Student: What is the target?

Tutor: A bacterial protein, the beta-lactamase hydrolase-like protein phosphatase-like domain-containing protein. Its site combines a partly hydrophobic helical surface with polar, glycine-rich loops.

Student: Here is the target sequence: MMVKLRKGYRPMKRLLSVLVLFGAQAAITGAQGQVVREDVEGIRNFAQIESVVACAGAIVPDSVAQIADMGFRSIINLQRATEETANVEEESVAAEAAGIRYVHLPFGGPEYDPAVADRFLQTIVEPETAPAFIHCGGGGRAATMWFIKRVMVDEWDVDTALAEATDLGMNPEAGSGQFGLNYVAERTN

And here is the starting minibinder: QLSPKEKKLLRKMIRQLEVIEQTKGNPMKHHIMLLYLEHIIDRYLKAAARHANPDAPDDDDDDYYGDDDDDDDDDYFAKVMLKQ

Co-folded model of the target and the binder:
């Protein structure tokens, strides 16, 4: 019945073949741009690909229990502890209490250390990590790290990875986004 | 007649062409720097359309950038590639 309701399905949603089996599983099966955004109290700029990843900006520590209830097995915090909205220690305590993995990988400009991206790539493929909730101050650094993962780990073509990450919150014009583009450019000959 | 945003984006396009010229010996880097230029061109076209029709809205996911405390260093490629 996706066929049912309104004929007005969005252009990127091939109507019937996708709808029959795929809707309930929340798996991204070749459909591009399956990013969903919603306003979630205590989570800035929340965006997700259901059952795969979330990217967000700053969170309040009270939201960690909700993040666990959403099914994320880890929180990866990219904020430096000195950022005004950072609550690294409180988040870590809340994640432990909620039974999910907490990883703090401080990352930001102006120098943008590629070793942190290397560490993120090691982390994101470890057991008990996916689906991951990746966050920073505004979401851009988080989505940039996911961009890097799509290219370097999943071997996506850069065009597709960039489109997905932009939907998740990557800003290609910000220093972090430009870092991500350069990181993959230097490593994918 | 260009808006301030349109003028800024044109300057970014010109700067990016200089970056692209420095990547001619590295095909993957060249491709990725072209993708960035395409992004800026798309931003320009959307700004131009909005300037021409301020009531045109809304189905633009690219306005949903993560606003965070990243430094807003739109010269990063120039600093890295052109060694200013």
């Amino acid at each position: 019945m996706m066929v049912k309701l309104r004929k007005g399905y969005r252009p990127m949603k091939r109507l019937l073949s996708v709808l029959v089996l795929f809707g309930a599983q929340a798996a991204i099966t070749g459909a591009q741009g399956q990013v969903v955004r919603e306003d979630v109290e205590g989570i800035r700029n929340f965006a997700q690909i259901e059952s795969v990843v979330a990217c967000a900006g700053a969170i309040v520590p009270d939201s960690v229990a909700q993040i666990a209830d959403m099914g994320f097995r880890s929180i990866i915090n990219l904020q430096r502890a000195t950022e005004e909205t950072a609550n690294v220690e409180e988040e870590s305590v809340a994640a432990e209490a909620a039974g999910i993995r907490y990883v703090h990988l401080p990352f930001g400009g102006p120098e943008y250390d590629p070793a942190v991206a290397d560490r993120f790539l090691q982390t994101i493929v470890e057991p008990e990590t996916a689906p991951a909730f990746i966050h920073c101050g505004g979401g851009g650094r988080a989505a940039t790290m996911w961009f890097i993962k799509r290219v370097m780990v999943d071997e996506w073509d850069v065009d597709t990875a960039l489109a997905e990450a932009t939907d998740l919150g990557m800003n290609p014009e910000a220093g972090s986004g430009q870092f991500g583009l350069n990181y993959v450019a230097e490593r994918t000959n | 007649q260009l808006s301030p945003k349109e003028k800024k984006l044109l300057r970014k396009m010109i700067r990016q062409l200089e970056v692209i010229e420095q990547t001619k010996g590295n095909p993957m880097k060249h491709h990725i720097m072209l993708l960035y230029l395409e992004h800026i061109i798309d931003r320009y076209l959307k700004a131009a359309a909005r300037h021409a029709n301020p009531d045109a809205p809304d189905d633009d996911d690219d306005d949903y950038y993560g606003d965070d405390d990243d430094d807003d260093d739109d010269d990063y490629f120039a600093k890295v590639m052109l060694k200013q």

Tutor: The binder's second helix lies against target Val158, Leu181 and Ala185, its acidic loop reaches target Arg141, and its third helix meets target Gln178. Every structure and outcome here comes from computation rather than measurement.

Student: In the first trial, are Y36F and Y65I expected to increase affinity?

Tutor: No, little difference is expected, so the template, our best design so far, stays. Binder Phe36 still rests against target Pro172, Glu173, Gln178 and Leu181, but lacks the hydroxyl that bonded to Gln178. Binder Ile65 meets target Arg37 and Asn45, and new loop hydrogen bonds may compensate.

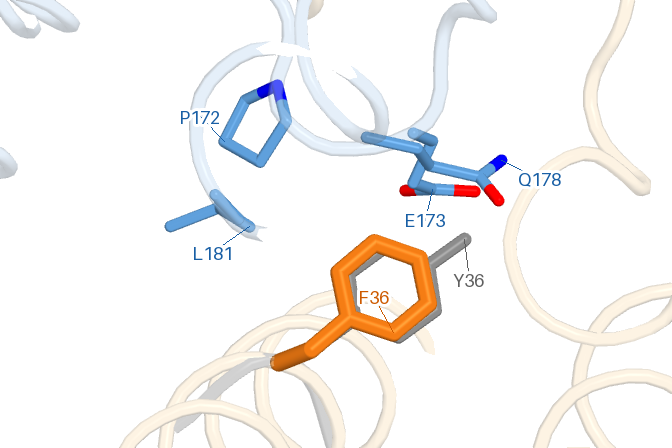
Y36F, old side chain gray and new orange, with target Pro172, Gln178 and Leu181 in blue. Dashes in these pictures mark polar contacts in a single prediction; the discussion ignores those that don't recur across predictions.

Student: With I32V, Y64W and Y76K, would binding get stronger?

Tutor: No, it is predicted to weaken greatly, leaving no reliable pose. Valine shortens binder Ile32 amid target Val158, Leu181, Val184 and Ala185, and lysine replaces a ring beside target Tyr112 and Phe179. Lost packing is plausible, but no change is isolated.

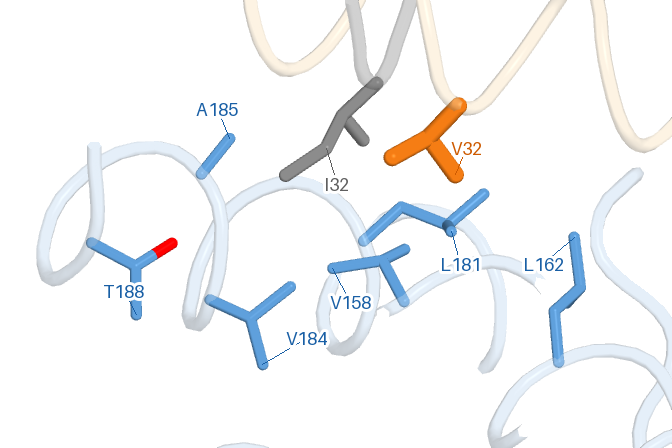
I32V with target Val158, Leu181 and Val184.

Student: Can you tell me whether Y36R, D67N and D69T damage the interface?

Tutor: Yes, predicted binding suffers. Binder Arg36 retains some packing and binder Asn67 bonds to target Asn171, but binder Thr69 cannot keep the salt bridge to target Arg141, which may contribute.

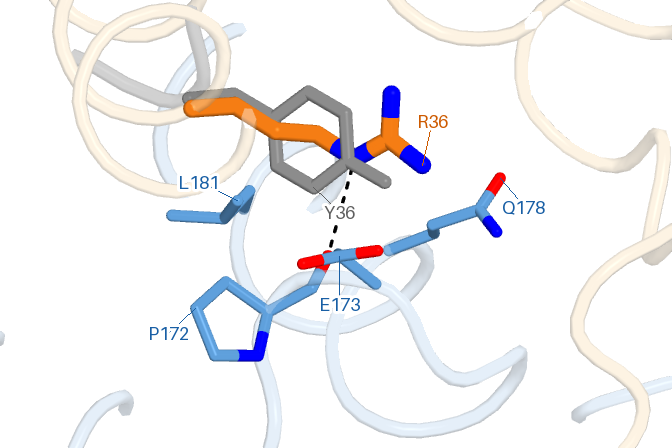
Y36R with target Pro172, Gln178 and Leu181.

Student: Do M28F, H31A and R43K leave binding unchanged?

Tutor: No, computed binding goes down, and the pose becomes uncertain. The original residues respectively touch target Thr188, hydrogen-bond to Asp159 and pair with Glu173. Disturbing any of these could matter.

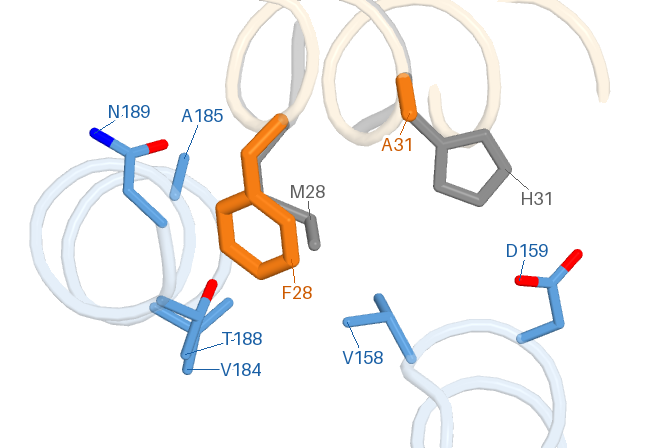
M28F and H31A, overlaid on the template's pose, with target Asp159 and Thr188.

Student: Should the I40K, D71E and F77W variant bind worse than the template?

Tutor: Yes, far worse in the prediction, with no dependable placement. Binder Ile40 originally touches target Glu173, and binder Phe77 lies against target Gln178 and Leu181. Tryptophan might crowd that spot.

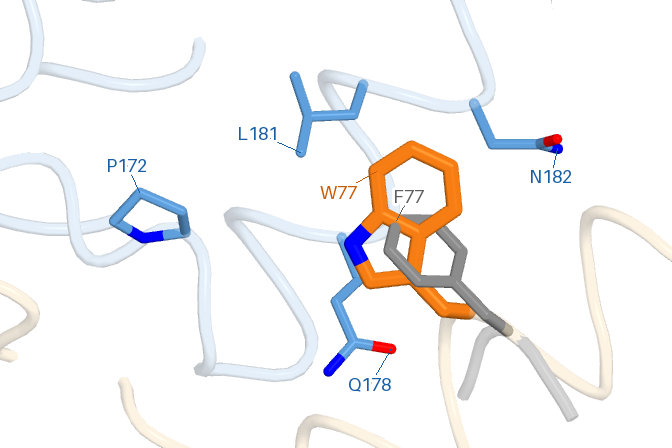
F77W, overlaid on the template's pose, with target Gln178 and Leu181.

Student: Are K29R, D61R and D73E expected to raise affinity?

Tutor: No, it is expected to stay similar. Binder Arg29 keeps touching target Ala185, adding a hydrogen bond to Asn182 and a salt bridge to Glu186, without net benefit. The other two positions hardly engage the target.

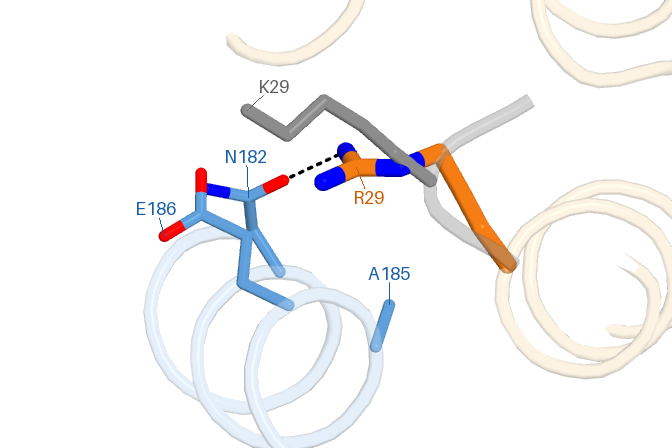
K29R with target Asn182, Ala185 and Glu186.

Student: Would M28E, D67N and M81N strengthen binding?

Tutor: No, modelled binding weakens sharply, without a trustworthy pose. Binder Met28 originally rests on target Thr188, while the other two positions only graze the surface. Making both methionines polar may cost hydrophobic contact.

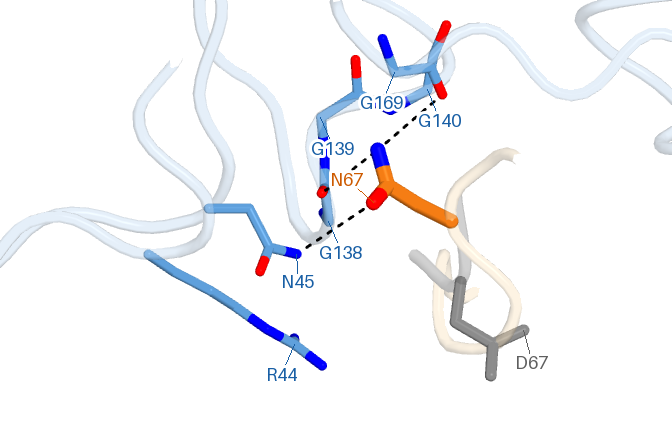
D67N with target Arg44 and Gly138.

Student: Do K29R, L35R and D67E harm the interface?

Tutor: Yes, predicted binding suffers badly, and no clear pose emerges. Since K29R is tolerated earlier, one suspect is L35R, which puts a charge where leucine covers target Val158 and Asp159. D67E could also contribute.

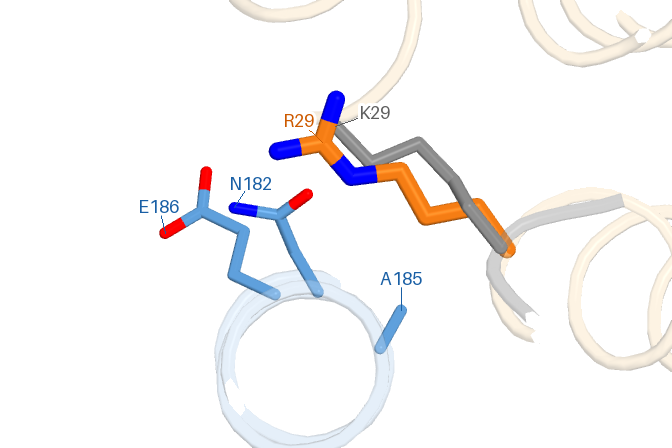
K29R with target Asn182, Ala185 and Glu186.

Student: Is binding unchanged by I32M, Y64R and D67E?

Tutor: No, computed binding drops steeply, with the placement unresolved. Flexible methionine may fit the patch around target Val158 less well than isoleucine, though the loop changes confound this.

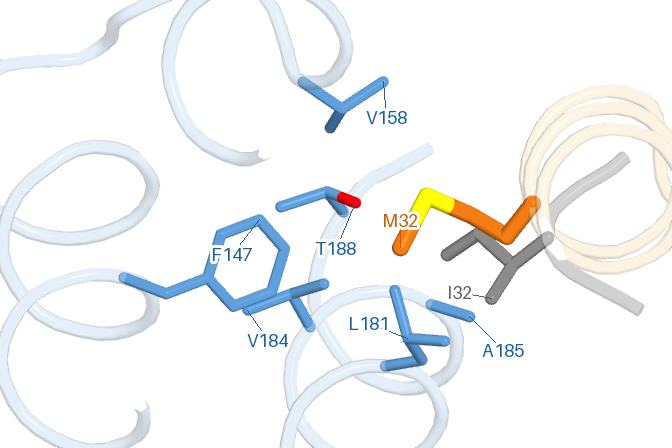
I32M with target Val158, Leu181 and Val184.

Student: Should I32Y, D71P and Y76M make a worse binder than the template?

Tutor: Yes, a far worse one is predicted, again without a settled pose. Tyrosine may overfill the space binder Ile32 occupies, proline constrains the loop, and methionine replaces the ring beside target Tyr112.

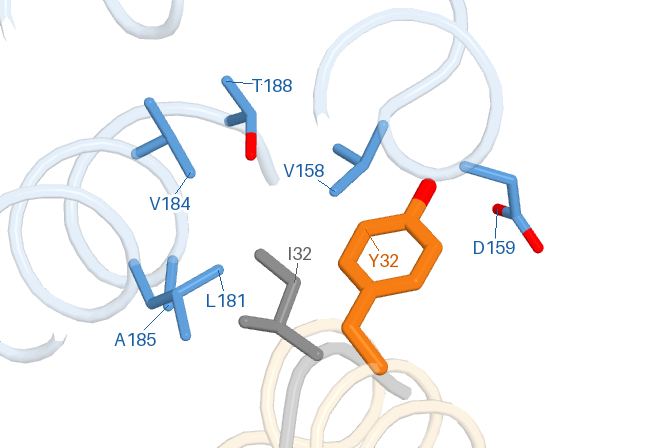
I32Y, overlaid on the template's pose, with target Val158, Leu181 and Ala185.

Student: Are H39F, Y64W and D69E expected to increase affinity?

Tutor: Yes, an increase is expected, and all three enter the template. Binder Phe39 gives up histidine's hydrogen bond to target Glu173 but stays against Pro172. Binder Trp64 covers target Arg37, Thr166 and Gly169, whereas tyrosine made little contact. Binder Glu69 preserves the salt bridge to target Arg141, and binder Asp67 joins it. The added packing and charge pairing may both help.

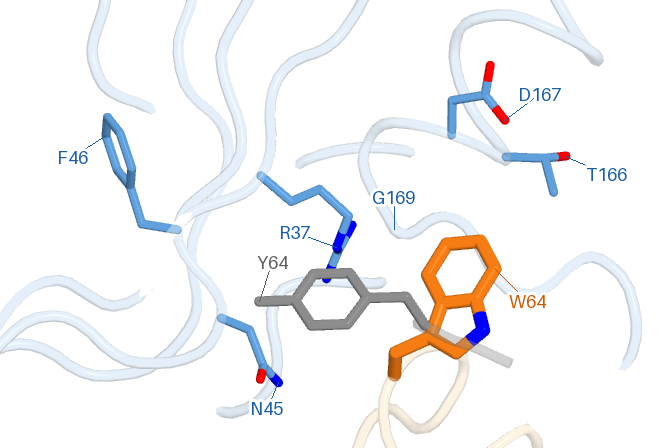
Y64W with target Arg37, Thr166 and Gly169.

Student: If this template carried H31K and D74E, would binding strengthen?

Tutor: No, predicted binding stays about the same, so neither is kept. Binder Lys31 loses histidine's hydrogen bond to target Asp159, and binder Asp67 leaves target Arg141. Binder Glu74 still bonds to target Gln178 through backbone.

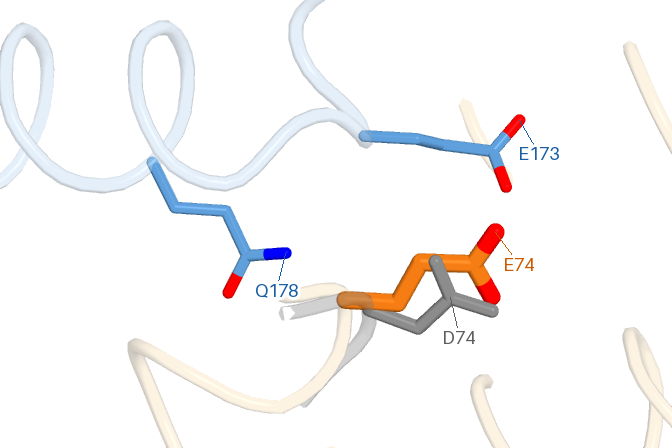
D74E with target Glu173 and Gln178.

Student: Can you tell me whether H31K, D58P and Y76A damage the interface?

Tutor: No, they are predicted to benefit binding and are carried forward. Binder Ala76 sheds tyrosine's broad packing, and the pose shifts. Binder Lys31 and Met28 now touch target Val158, while binder Asp68 and Asp70 bond to target Ser176 and Asn171, respectively. Binder Pro58 makes no lasting contact. The gain may come from this repositioning.

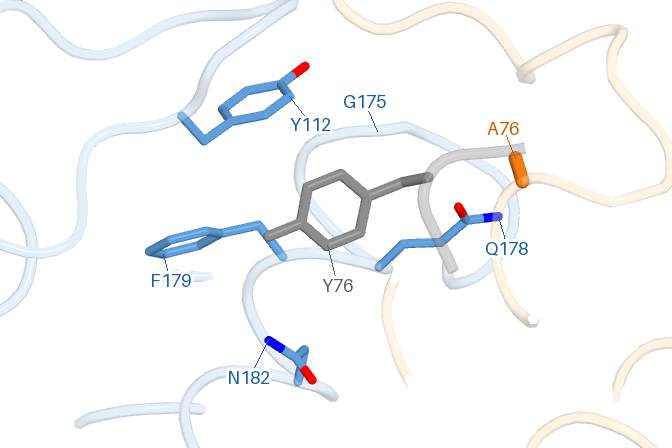
Y76A with target Tyr112, Gln178 and Phe179.

Student: Do L9Q, K12M and A76V leave binding as it is?

Tutor: No, modelled binding falls. Binder Met12 loses lysine's salt bridge to target Glu173, and the other two positions lose their faint contacts. Bonds also form and break elsewhere, leaving the cause unclear.

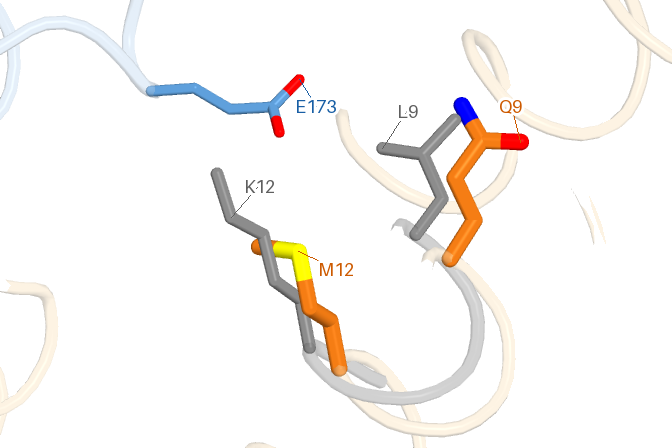
K12M and L9Q with target Glu173.

Student: Should the I40A and D70G variant bind worse than the template?

Tutor: No, it is predicted to bind better and becomes the template. Glycine removes binder Asp70's negative charge near target Glu173 and forms a backbone hydrogen bond with target Gly175, while binder Ala40 largely withdraws from target Glu173. Reduced repulsion may help. The pose also shifts, pairing binder Lys31 with target Asp159 but breaking the salt bridges of binder Lys12 and Asp67.

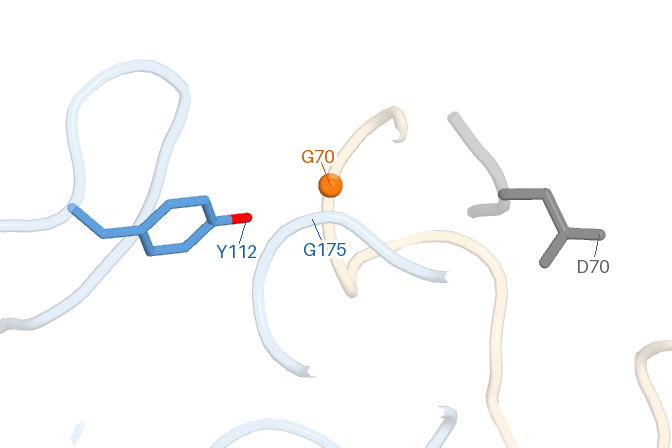
D70G with target Tyr112 and Gly175.

Student: Are I41V, D71N and D72N expected to raise affinity?

Tutor: No, about the same affinity is expected, and the template stays. Binder Asn72 gains a hydrogen bond to the backbone of target Glu173 and packs against Ala174, without evident benefit. The other two positions remain peripheral.

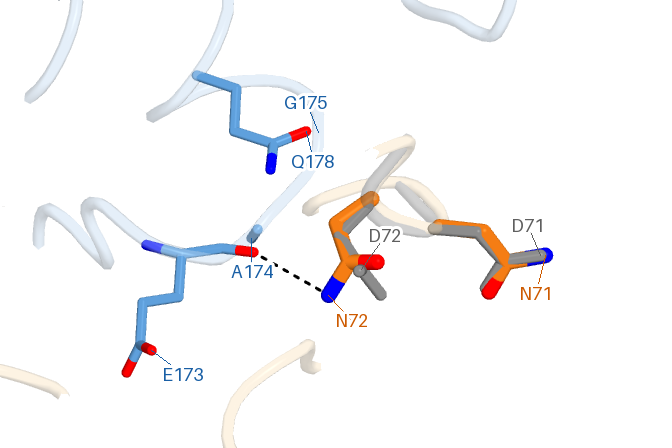
D72N and D71N with target Glu173, Ala174 and Gly175.

Student: Which design is best overall?

Tutor: The one carrying H31K, H39F, I40A, D58P, Y64W, D69E, D70G and Y76A, predicted to bind far better than the start: QLSPKEKKLLRKMIRQLEVIEQTKGNPMKHKIMLLYLEFAIDRYLKAAARHANPDAPPDDDDDWYGDDEGDDDDDAFAKVMLKQ

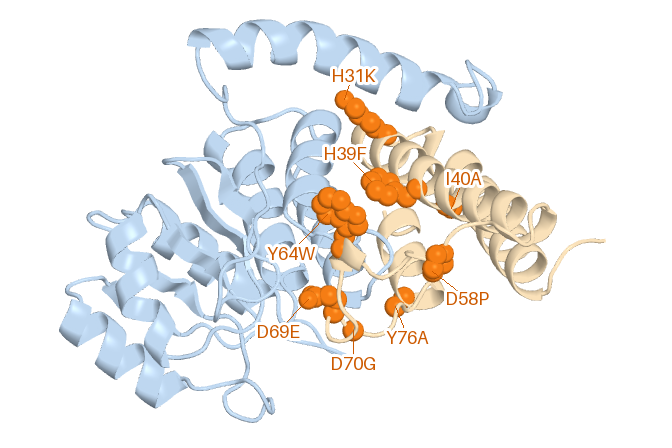
The final complex, target pale blue and binder pale orange, with changed side chains as orange spheres.

Student: What does this target want from a binder?

Tutor: The predictions favor a hydrophobic helix face, with aliphatic binder Ile32 and Leu35 against target Val158, and aromatic binder Tyr36 and Phe39 around target Pro172. Binder Met28 extends that face, and binder Phe77 and Met81 cover target Leu181. At the rim, positive binder Lys31, Arg43 and Lys83 pair with target Asp159, Glu173 and Glu186, respectively.

In the binder's loop, they favor aromatic Trp64 against target Arg37, acidic binder Asp68 and Glu69 bonding around target Arg141 and Ser176, and small, uncharged binder Gly70 beside target Gly175.

They argue against replacing binder Ile32, charging Leu35, enlarging Phe77 or removing the acid at position 69. Those cautions remain inferences, because every trial combines several changes.